Designing a nanobody against small ribosomal subunit protein uS17

Target, small ribosomal subunit protein uS17: MSVRDIGIDVTKPAGTCSDAKCPFHGTLPVRGRVFKGEVISSLAAKSATVRWEFAQFVTKYERYARRNTKVVAYSPSCIGAKKGDIVRVAECRPLSKTKRFVVIEKVTAGEKK

Starting nanobody, numbered sequentially along the chain: QVQLVESGGGLVQTGGSLRLSCAASGRTSSIKYMGWFRQAPGKEREFVSSILLSYGITFYANSVKGRFTISRDNAKNTVYLQMNSLKAEDTAVYYCAADDTSGFLGYKANAFDYWGQGTQVTVSS

In silico complex, binder last:
């Protein structure tokens, strides 16, 4: 199965799908930043809630603080992201009111020793 | 392609100190954060400490806070773990880990792509 080059160095999905919003098997362009996060929910169809932390400079205290970010990402079925997986997500055009990210890679299933 | 090599493990008495080192080699310019995990026999690998390399922000498990200090030498691509006031419960194999992706998950072992071989730390009473 031919898989579209999305311009980002990731492991391409082994599965296939026919979804127009899939960056690999459809036409969704992937632009912007790439983040690694943990899937904390995958209950809604073709959606995953993904979480990570970052450091944010807090001018008032002249220090960096840990901040938590949660995003709703489009989850292509060919990748199959599930709760507990570590995934890479990339910014994309808004797909809905809250979806501005797409899962582009499952890095490691949450079963490492 | 990143290789991590730990050193500095050994046997020490309760109350003693050890300093672990982890040297990274290979494609090191992309590493965003590094950390230390440990695993005692029969237990799961647990988070010890981590550091965001670009900002120098450090993180510690509650069980080691105030006793262990992580530091970095970016010029040598090396992080250190200074372990003071060691207790028998600190006995474990200590692993260095590194990751090159944005999105800090440095308290979760399954978020790290690169691992060292481990160095044994034994604290005798």
């Amino acid at each position: 199965m031919s898989v579209r080059d999305i311009g980002i160095d990731v492991t391409k999905p082994a599965g296939t799908c026919s979804d127009a919003k899939c960056p690999f098997h459809g036409t969704l362009p992937v632009r912007g930043r790439v983040f690694k996060g943990e899937v904390i929910s995958s209950l809604a169809a073709k959606s995953a809630t993904v979480r990570w932390e970052f450091a944010q400079f807090v001018t008032k205290y002249e220090r960096y603080a840990r901040r938590n970010t949660k995003v709703v990402a489009y989850s292509p079925s060919c990748i199959g992201a599930k709760k507990g997986d570590i995934v890479r997500v990339a910014e994309c055009r808004p797909l809905s009111k809250t979806k501005r990210f797409v899962v582009i890679e499952k890095v490691t299933a949450g079963e490492k020793k | 392609q990143v290789q991590l090599v730990e050193s500095g493990g050994g046997l020490v008495q309760t109350g003693g100190s050890l300093r672990l080192s982890c040297a990274a080699s290979g494609r090191t310019s992309s590493i965003k954060y590094m950390g230390w995990f440990r695993q005692a026999p029969g237990k799961e690998r647990e988070f010890v400490s981590s550091i965001l390399l670009s900002y120098g922000i450090t993180f510690y498990a509650n069980s080691v806070k105030g006793r262990f200090t992580i530091s970095r030498d970016n010029a040598k691509n090396t992080v250190y773990l200074q372990m003071n006031s060691l207790k028998a419960e600190d006995t474990a194999v200590y692993y260095c880990a590194a990751d090159d992706t944005s999105g800090f998950l440095g308290y979760k072992a399954n978020a790290f792509d690169y691992w060292g071989q481990g160095t044994q730390v034994t604290v005798s009473s």

All structures and binding effects described here are computed, not measured.

1. The replacement N110T is predicted to bind worse than the starting design. Asn110, in the binder's CDR3 loop, packs against Ile86 on a target strand. Threonine branches close to the backbone and may fit this spot less well, but the variant has no reliable modelled pose in which to check. The starting design is kept.

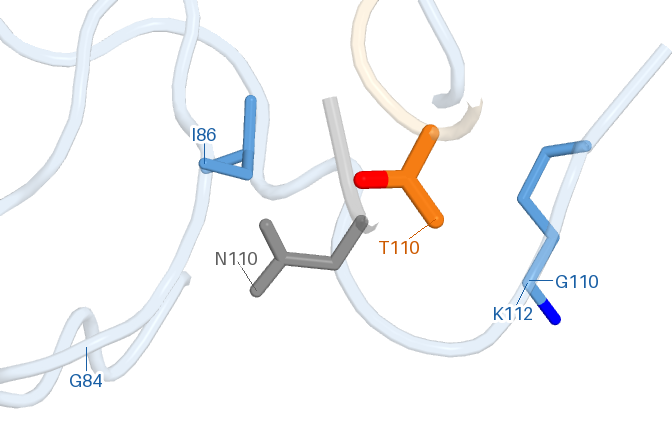
N110T near target Ile86, with the old side chain in gray, the new one in orange and target residues in blue. Dashes in these pictures mark polar contacts in a single prediction; only those that persist from model to model count as bonds in the text.

2. Together, F59R, G103L and K108L underperform the starting design in silico. Before the change, Phe59 in CDR2 rests against target Arg66, binder Gly103 grazes target Phe35, Lys36, Trp52 and Glu53, and binder Lys108 forms a salt bridge with target Glu38. Leucine cannot make that bridge and adds bulk in place of the glycine. The pose is uncertain, and no single replacement can be blamed.

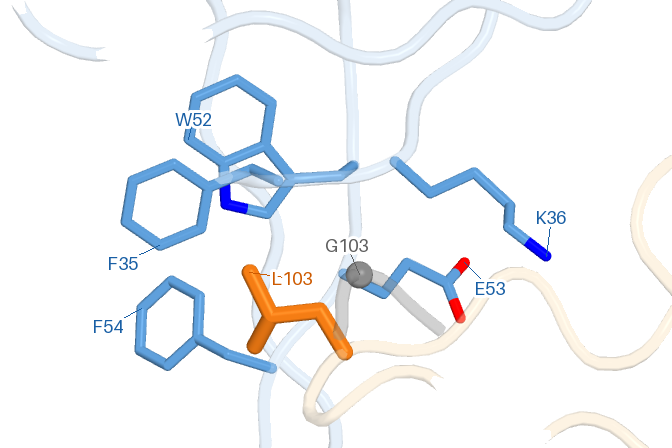
G103L with target Phe35, Lys36, Trp52 and Glu53.

3. The CDR3 replacements T101S, S102R and F104Y are expected to enhance affinity. Ser101 still packs on target Lys36, though it gives up the threonine's contact with Arg88. Arg102 keeps the backbone hydrogen bond to target Lys36 and the packing on Phe35, and its longer side chain also reaches Arg33. Tyr104, like the phenylalanine, packs on target Glu53 and bonds to it backbone to backbone. The added reach of Arg102 may help, although the three effects cannot be separated. This becomes the best design so far.

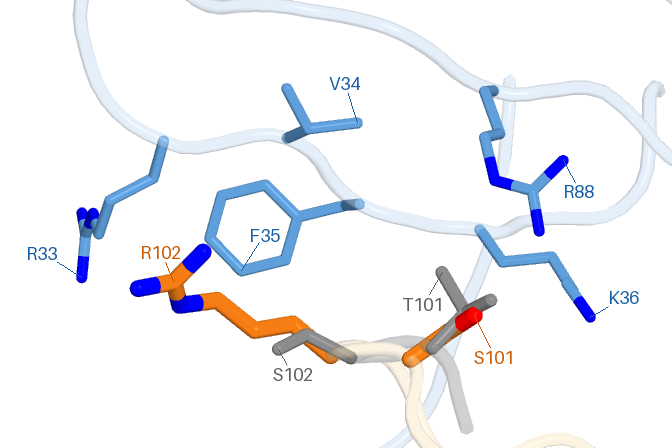
S102R and T101S with target Arg33, Phe35, Lys36 and Arg88.

4. With S101E, predicted binding is weaker than for the best design so far. The serine packs on target Lys36, whereas the glutamate packs on both Lys36 and Arg88 and forms salt bridges with them. These contacts look favorable and do not explain the result. One possibility is that binder Asp99 and Asp113 already serve this basic patch, so another acid costs more in desolvation than it returns. Ser101 stays.

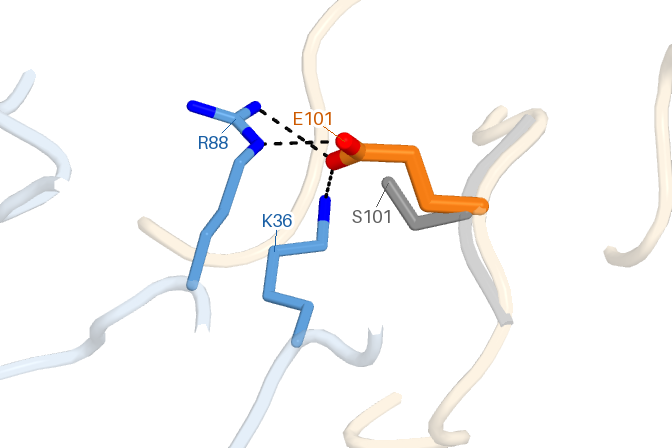
S101E with target Lys36 and Arg88.

5. A variant carrying S101N, Y104E and D113Y is predicted to bind far worse, and is dropped. It cannot be placed on the target with confidence. In the parent, Asp113 pairs with target Lys36, Arg88 and Lys112, and tyrosine removes that charge. Glu104 would also put an acid where a ring lay against target Glu53, while Asn101 enlarges the side chain beside target Lys36. Any of these could contribute.

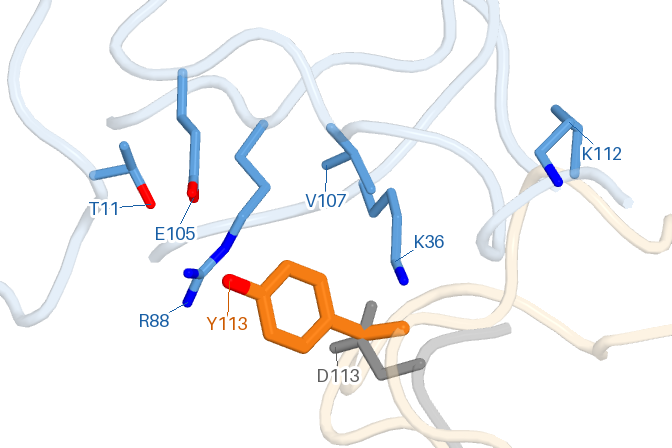
D113Y with target Lys36, Arg88 and Lys112.

6. Combining S101Y, G103V and A111Q is expected to reduce affinity sharply. Binder Ser101, Gly103 and Ala111 all lie against target Lys36, with Ala111 hydrogen bonding to it through the backbone. Each replacement is larger than the original, so crowding is a reasonable inference, though no dependable pose emerges. The small residues are retained.

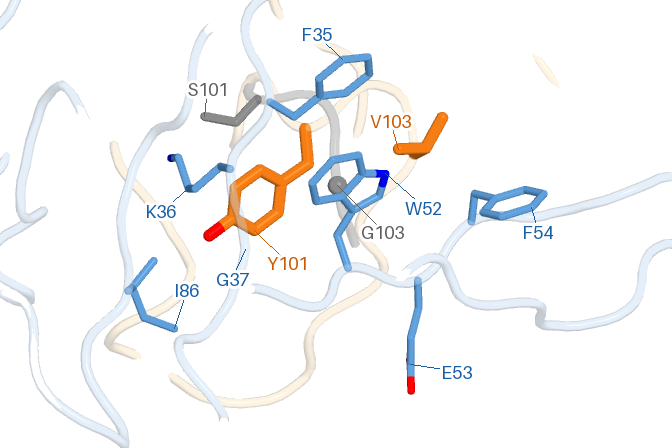
G103V and S101Y with target Phe35, Lys36, Trp52 and Glu53.

7. The pair R102W and Y104N underperforms by a wide margin in silico, and is set aside. The original residues hold CDR3 to target Lys36 and Glu53 through backbone hydrogen bonds, with their side chains lying on Arg33, Phe35 and Glu53. Trading a flexible chain for a rigid ring, and a ring for a short amide, may unsettle this arrangement. The model gives no clear pose to confirm it.

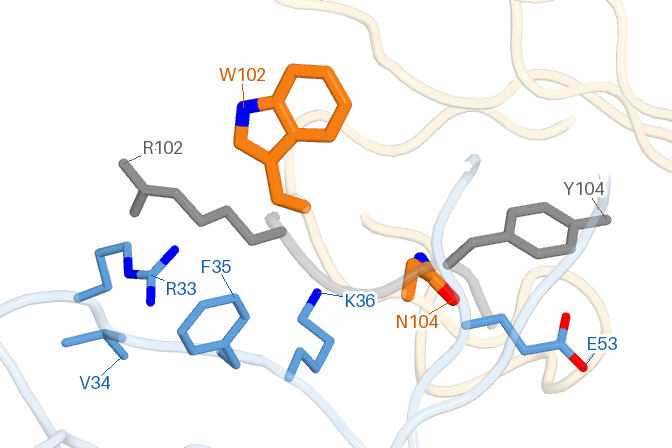
R102W and Y104N with target Arg33, Phe35, Lys36 and Glu53.

8. Predicted binding is much weaker with L52N and Y107A. Leu52 in CDR2 only brushes target Ala55, while Tyr107 in CDR3 packs on target Glu53. Alanine removes the ring that provides this packing, and asparagine could alter how CDR2 is supported. With the binding mode unresolved, both explanations remain open, and neither replacement is kept.

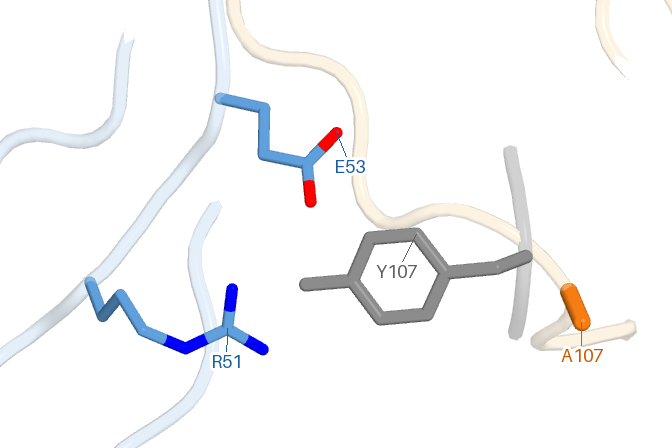
Y107A with target Arg51 and Glu53.

9. F59R together with F112Y outperforms the best design so far in silico. Phe59 packed on target Arg66, whereas Arg59 forms a salt bridge with target Glu53, despite sitting near the like charge of Arg66. Binder Ile57 and Tyr104 also gain packing on Arg66. Binder Tyr112 just reaches target Gly110, where the phenylalanine had no steady contact. The salt bridge is a plausible source of the gain, but is not tested alone. Both replacements are carried forward, and F59R now seems an unlikely sole cause of the loss in round 2.

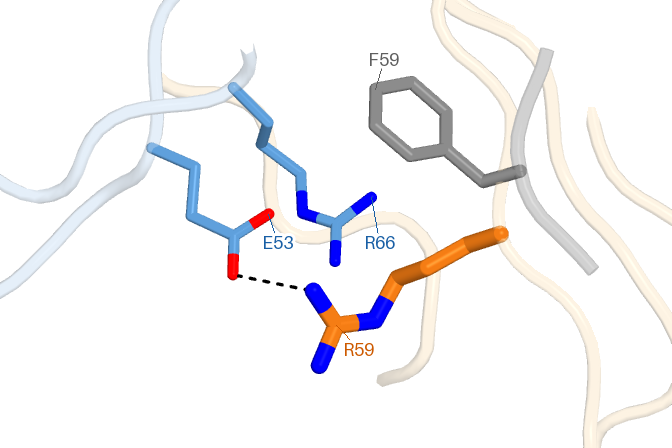
F59R with target Glu53 and Arg66.

10. The aromatic set T58Y, S101W and G103F is predicted to bind much worse. Binder position 58 keeps its backbone hydrogen bond to target Arg66. Trp101 spreads over target Val34, Phe35, Lys36 and Arg88 but lacks the serine's hydrogen bond to Lys36, and Phe103 packs on target Phe35, Trp52 and Phe54. Between them, binder Arg102 loses its packing on Arg33 and Phe35 and its backbone bond to Lys36. The new rings appear to displace a better set of contacts, and they are discarded.

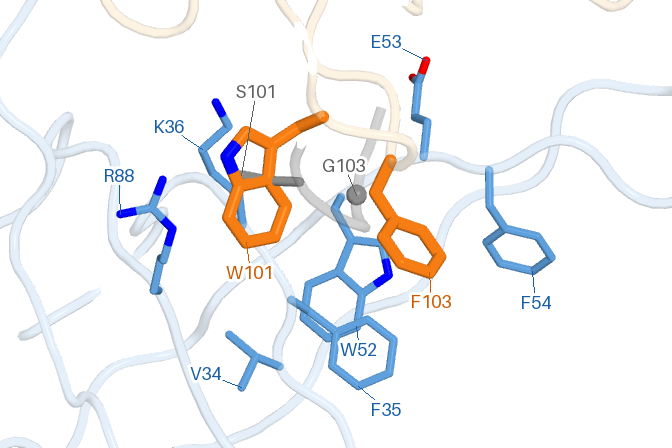
G103F and S101W with target Phe35, Lys36, Trp52, Phe54 and Arg88.

11. D99F is expected to reduce affinity. Asp99 in CDR3 forms a salt bridge with target Lys36, which phenylalanine hardly reaches. The hydrogen bond from binder Ser101 to Lys36 also disappears, as does the packing of binder Ile57 on target Ala65 and of binder Leu105 on target Trp52. The aspartate probably helps position the loop as well as pairing with the lysine, and it stays.

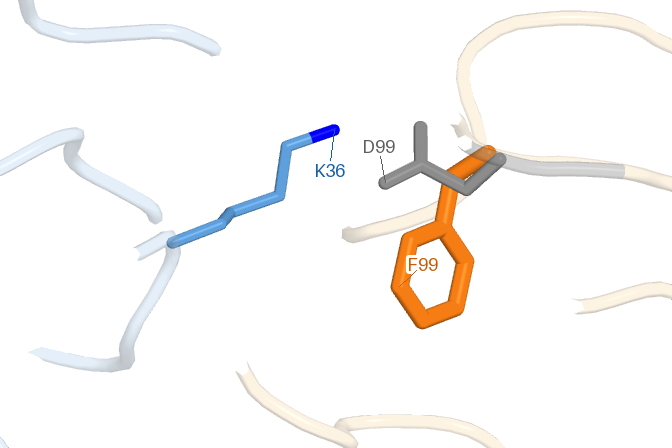
D99F with target Lys36.

12. With R102H and the reversion Y112F, the binder underperforms in silico. His102 preserves the backbone bond to target Lys36 and the packing on Phe35, but loses the arginine's contact with Arg33 and its hydrogen bond to the Val34 backbone. Binder Phe112 loses the light touch on target Gly110. The shorter reach at 102 seems the likelier cause, although the pair does not prove it. Arg102 and Tyr112 remain.

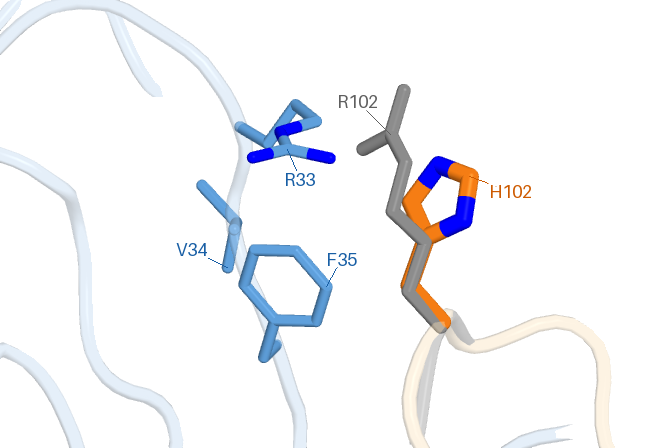
R102H with target Arg33, Val34 and Phe35.

13. The single replacement G106E is predicted to bind better. Gly106 in CDR3 has no steady target contact, whereas glutamate forms a salt bridge with target Arg66. The loop adjusts around it: binder Tyr104 shifts its packing from target Arg66 to Phe54, and binder Leu105 from target Trp52 to Glu38. Glu106 lies near target Glu53, and binder Arg102 now sits near the charge of target Arg33, but the new bridge and packing apparently outweigh these repulsions. This becomes the best design so far.

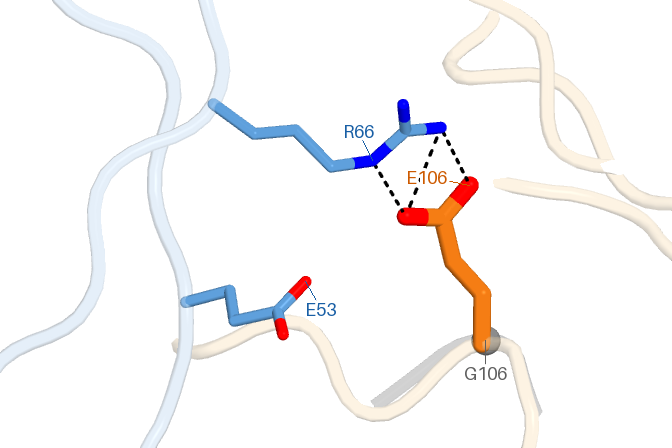
G106E with target Glu53 and Arg66.

14. Y104W gives weaker predicted binding. Tryptophan retains the backbone bond to target Glu53 and the packing on Phe54, but trades packing on Glu53 for Ala55. Neighboring binder Leu105 also loses its packing on target Lys36. The larger ring seems to fit this strand less well than tyrosine, which is kept.

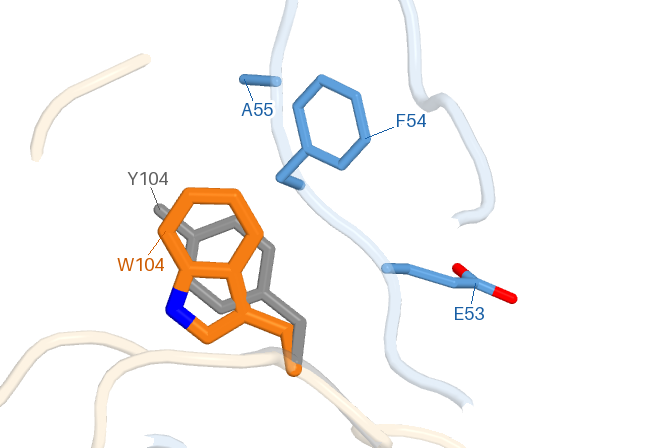
Y104W with target Glu53, Phe54 and Ala55.

15. Taken together, G103A, Y104N and D113E are expected to reduce affinity greatly. Ala103 packs on target Lys36 and Trp52, while Asn104 holds on to target Glu53 but loses Phe54. Glu113 retains the negative charge, yet makes only glancing contact with target Lys36 and Arg88, and the salt bridges are gone. The hydrogen bond from binder Ser101 to Lys36 and the packing of binder Ile57 on target Ala65 are lost too. These conservative-looking changes may add up to a shifted loop, and none is adopted.

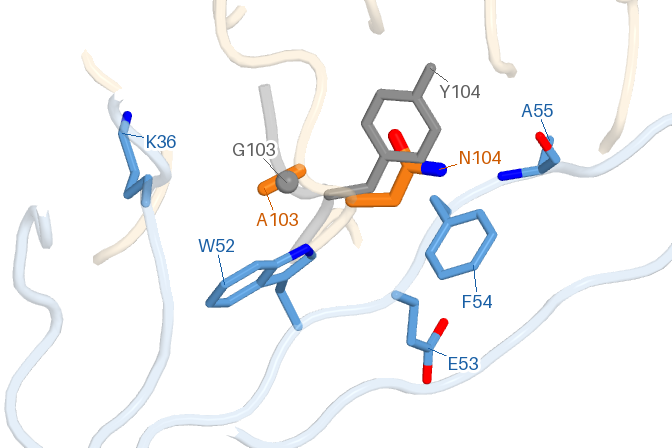
Y104N and G103A with target Lys36, Trp52, Glu53 and Phe54.

16. D113N leaves predicted binding about the same. The salt bridges to target Lys36, Arg88 and Lys112 give way to a hydrogen bond with Lys36, and binder Arg102 no longer sits near the like charge of target Arg33. The bridges thus seem to add little net strength, so their loss alone is unlikely to explain rounds 5 and 15. With no gain, Asp113 stays.

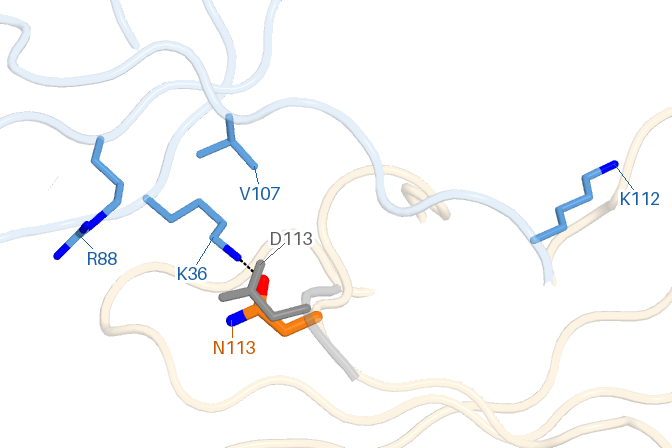
D113N with target Lys36, Arg88 and Lys112.

17. S54D performs about as well in silico as the best design so far. Neither serine nor aspartate at this CDR2 position makes steady contact with the target, so the added charge presumably finds no partner. Ser54 is retained.

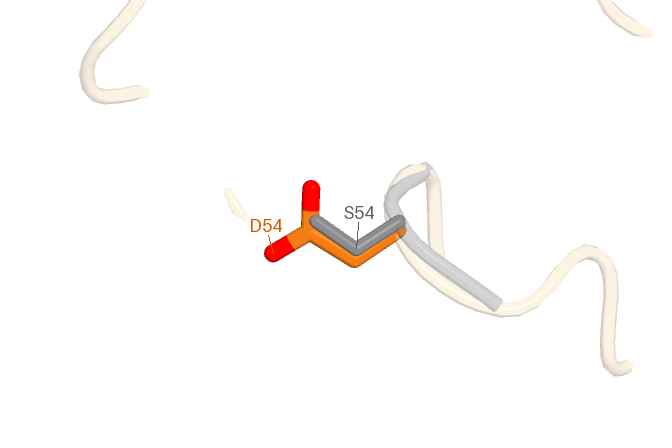
S54D, with no target residue close enough to be drawn.

18. The combination of S50L, Y104D and D113F is predicted to bind far worse, and is not kept. Leucine enlarges a CDR2 residue that skims target Arg66, and phenylalanine puts a nonpolar ring beside the target's basic patch. Asp104 removes the ring that packed on target Glu53 and Phe54 and would bring like charges together. No trustworthy pose is available to distinguish these effects.

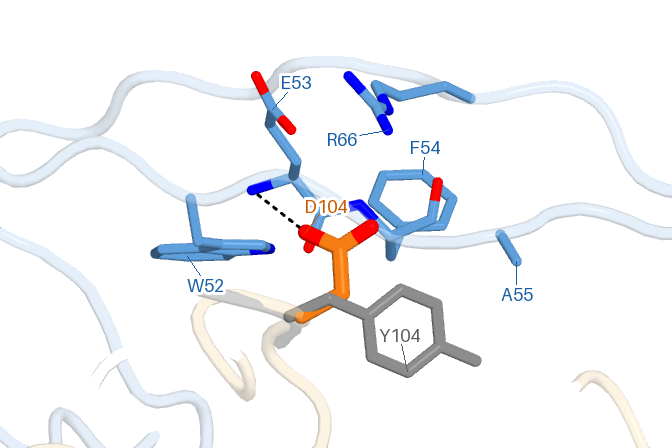
Y104D with target Glu53, Phe54 and Arg66.

The best design overall comes from round 13 and carries F59R, T101S, S102R, F104Y, G106E and F112Y. It is predicted to bind far better than the starting nanobody, with moderate confidence in the modelled interface.

Final sequence: QVQLVESGGGLVQTGGSLRLSCAASGRTSSIKYMGWFRQAPGKEREFVSSILLSYGITRYANSVKGRFTISRDNAKNTVYLQMNSLKAEDTAVYYCAADDSRGYLEYKANAYDYWGQGTQVTVSS

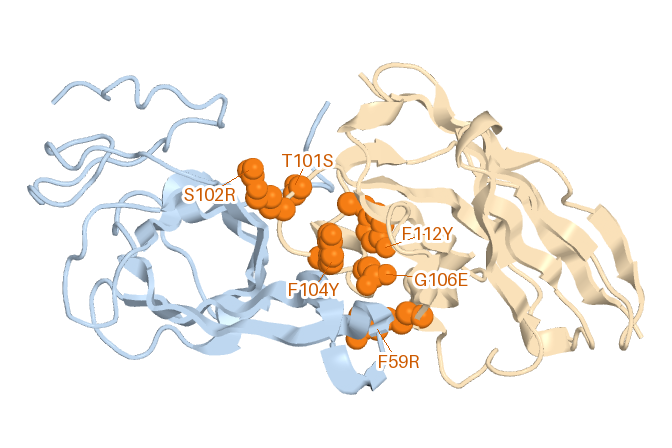
The final complex, with the target in pale blue, the binder in pale orange and the side chains that differ from the start as orange spheres.

The predictions favor a binder whose CDR3 lies along the target's strands, with backbone hydrogen bonds from position 102 to target Lys36 and from 104 to target Glu53. Around these anchors they favor aspartate at 99, small residues at 101 and 103, a long arginine at 102 and a tyrosine-sized ring at 104. Glutamate at 106 pairs with target Arg66, and arginine at 59 with target Glu53. Binder Tyr55 and Ile57 pack around target Tyr64, Leu105 and Asn110 cover target Ile86, Tyr107 hydrogen bonds to target Arg51, and Lys108 pairs with target Glu38, though of these only Asn110 is tested alone. Position 113 accepts aspartate or asparagine, and 54 serine or aspartate.

The predictions disfavor glutamate at 101, phenylalanine at 99, tryptophan at 104 and threonine at 110. On the weaker evidence of combined replacements, they also disfavor added bulk at 101 and 103 and loss of the rings at 104 and 107. Extra contacts alone are a poor guide on this target: the favored designs add them while preserving the backbone bonds that seat CDR3.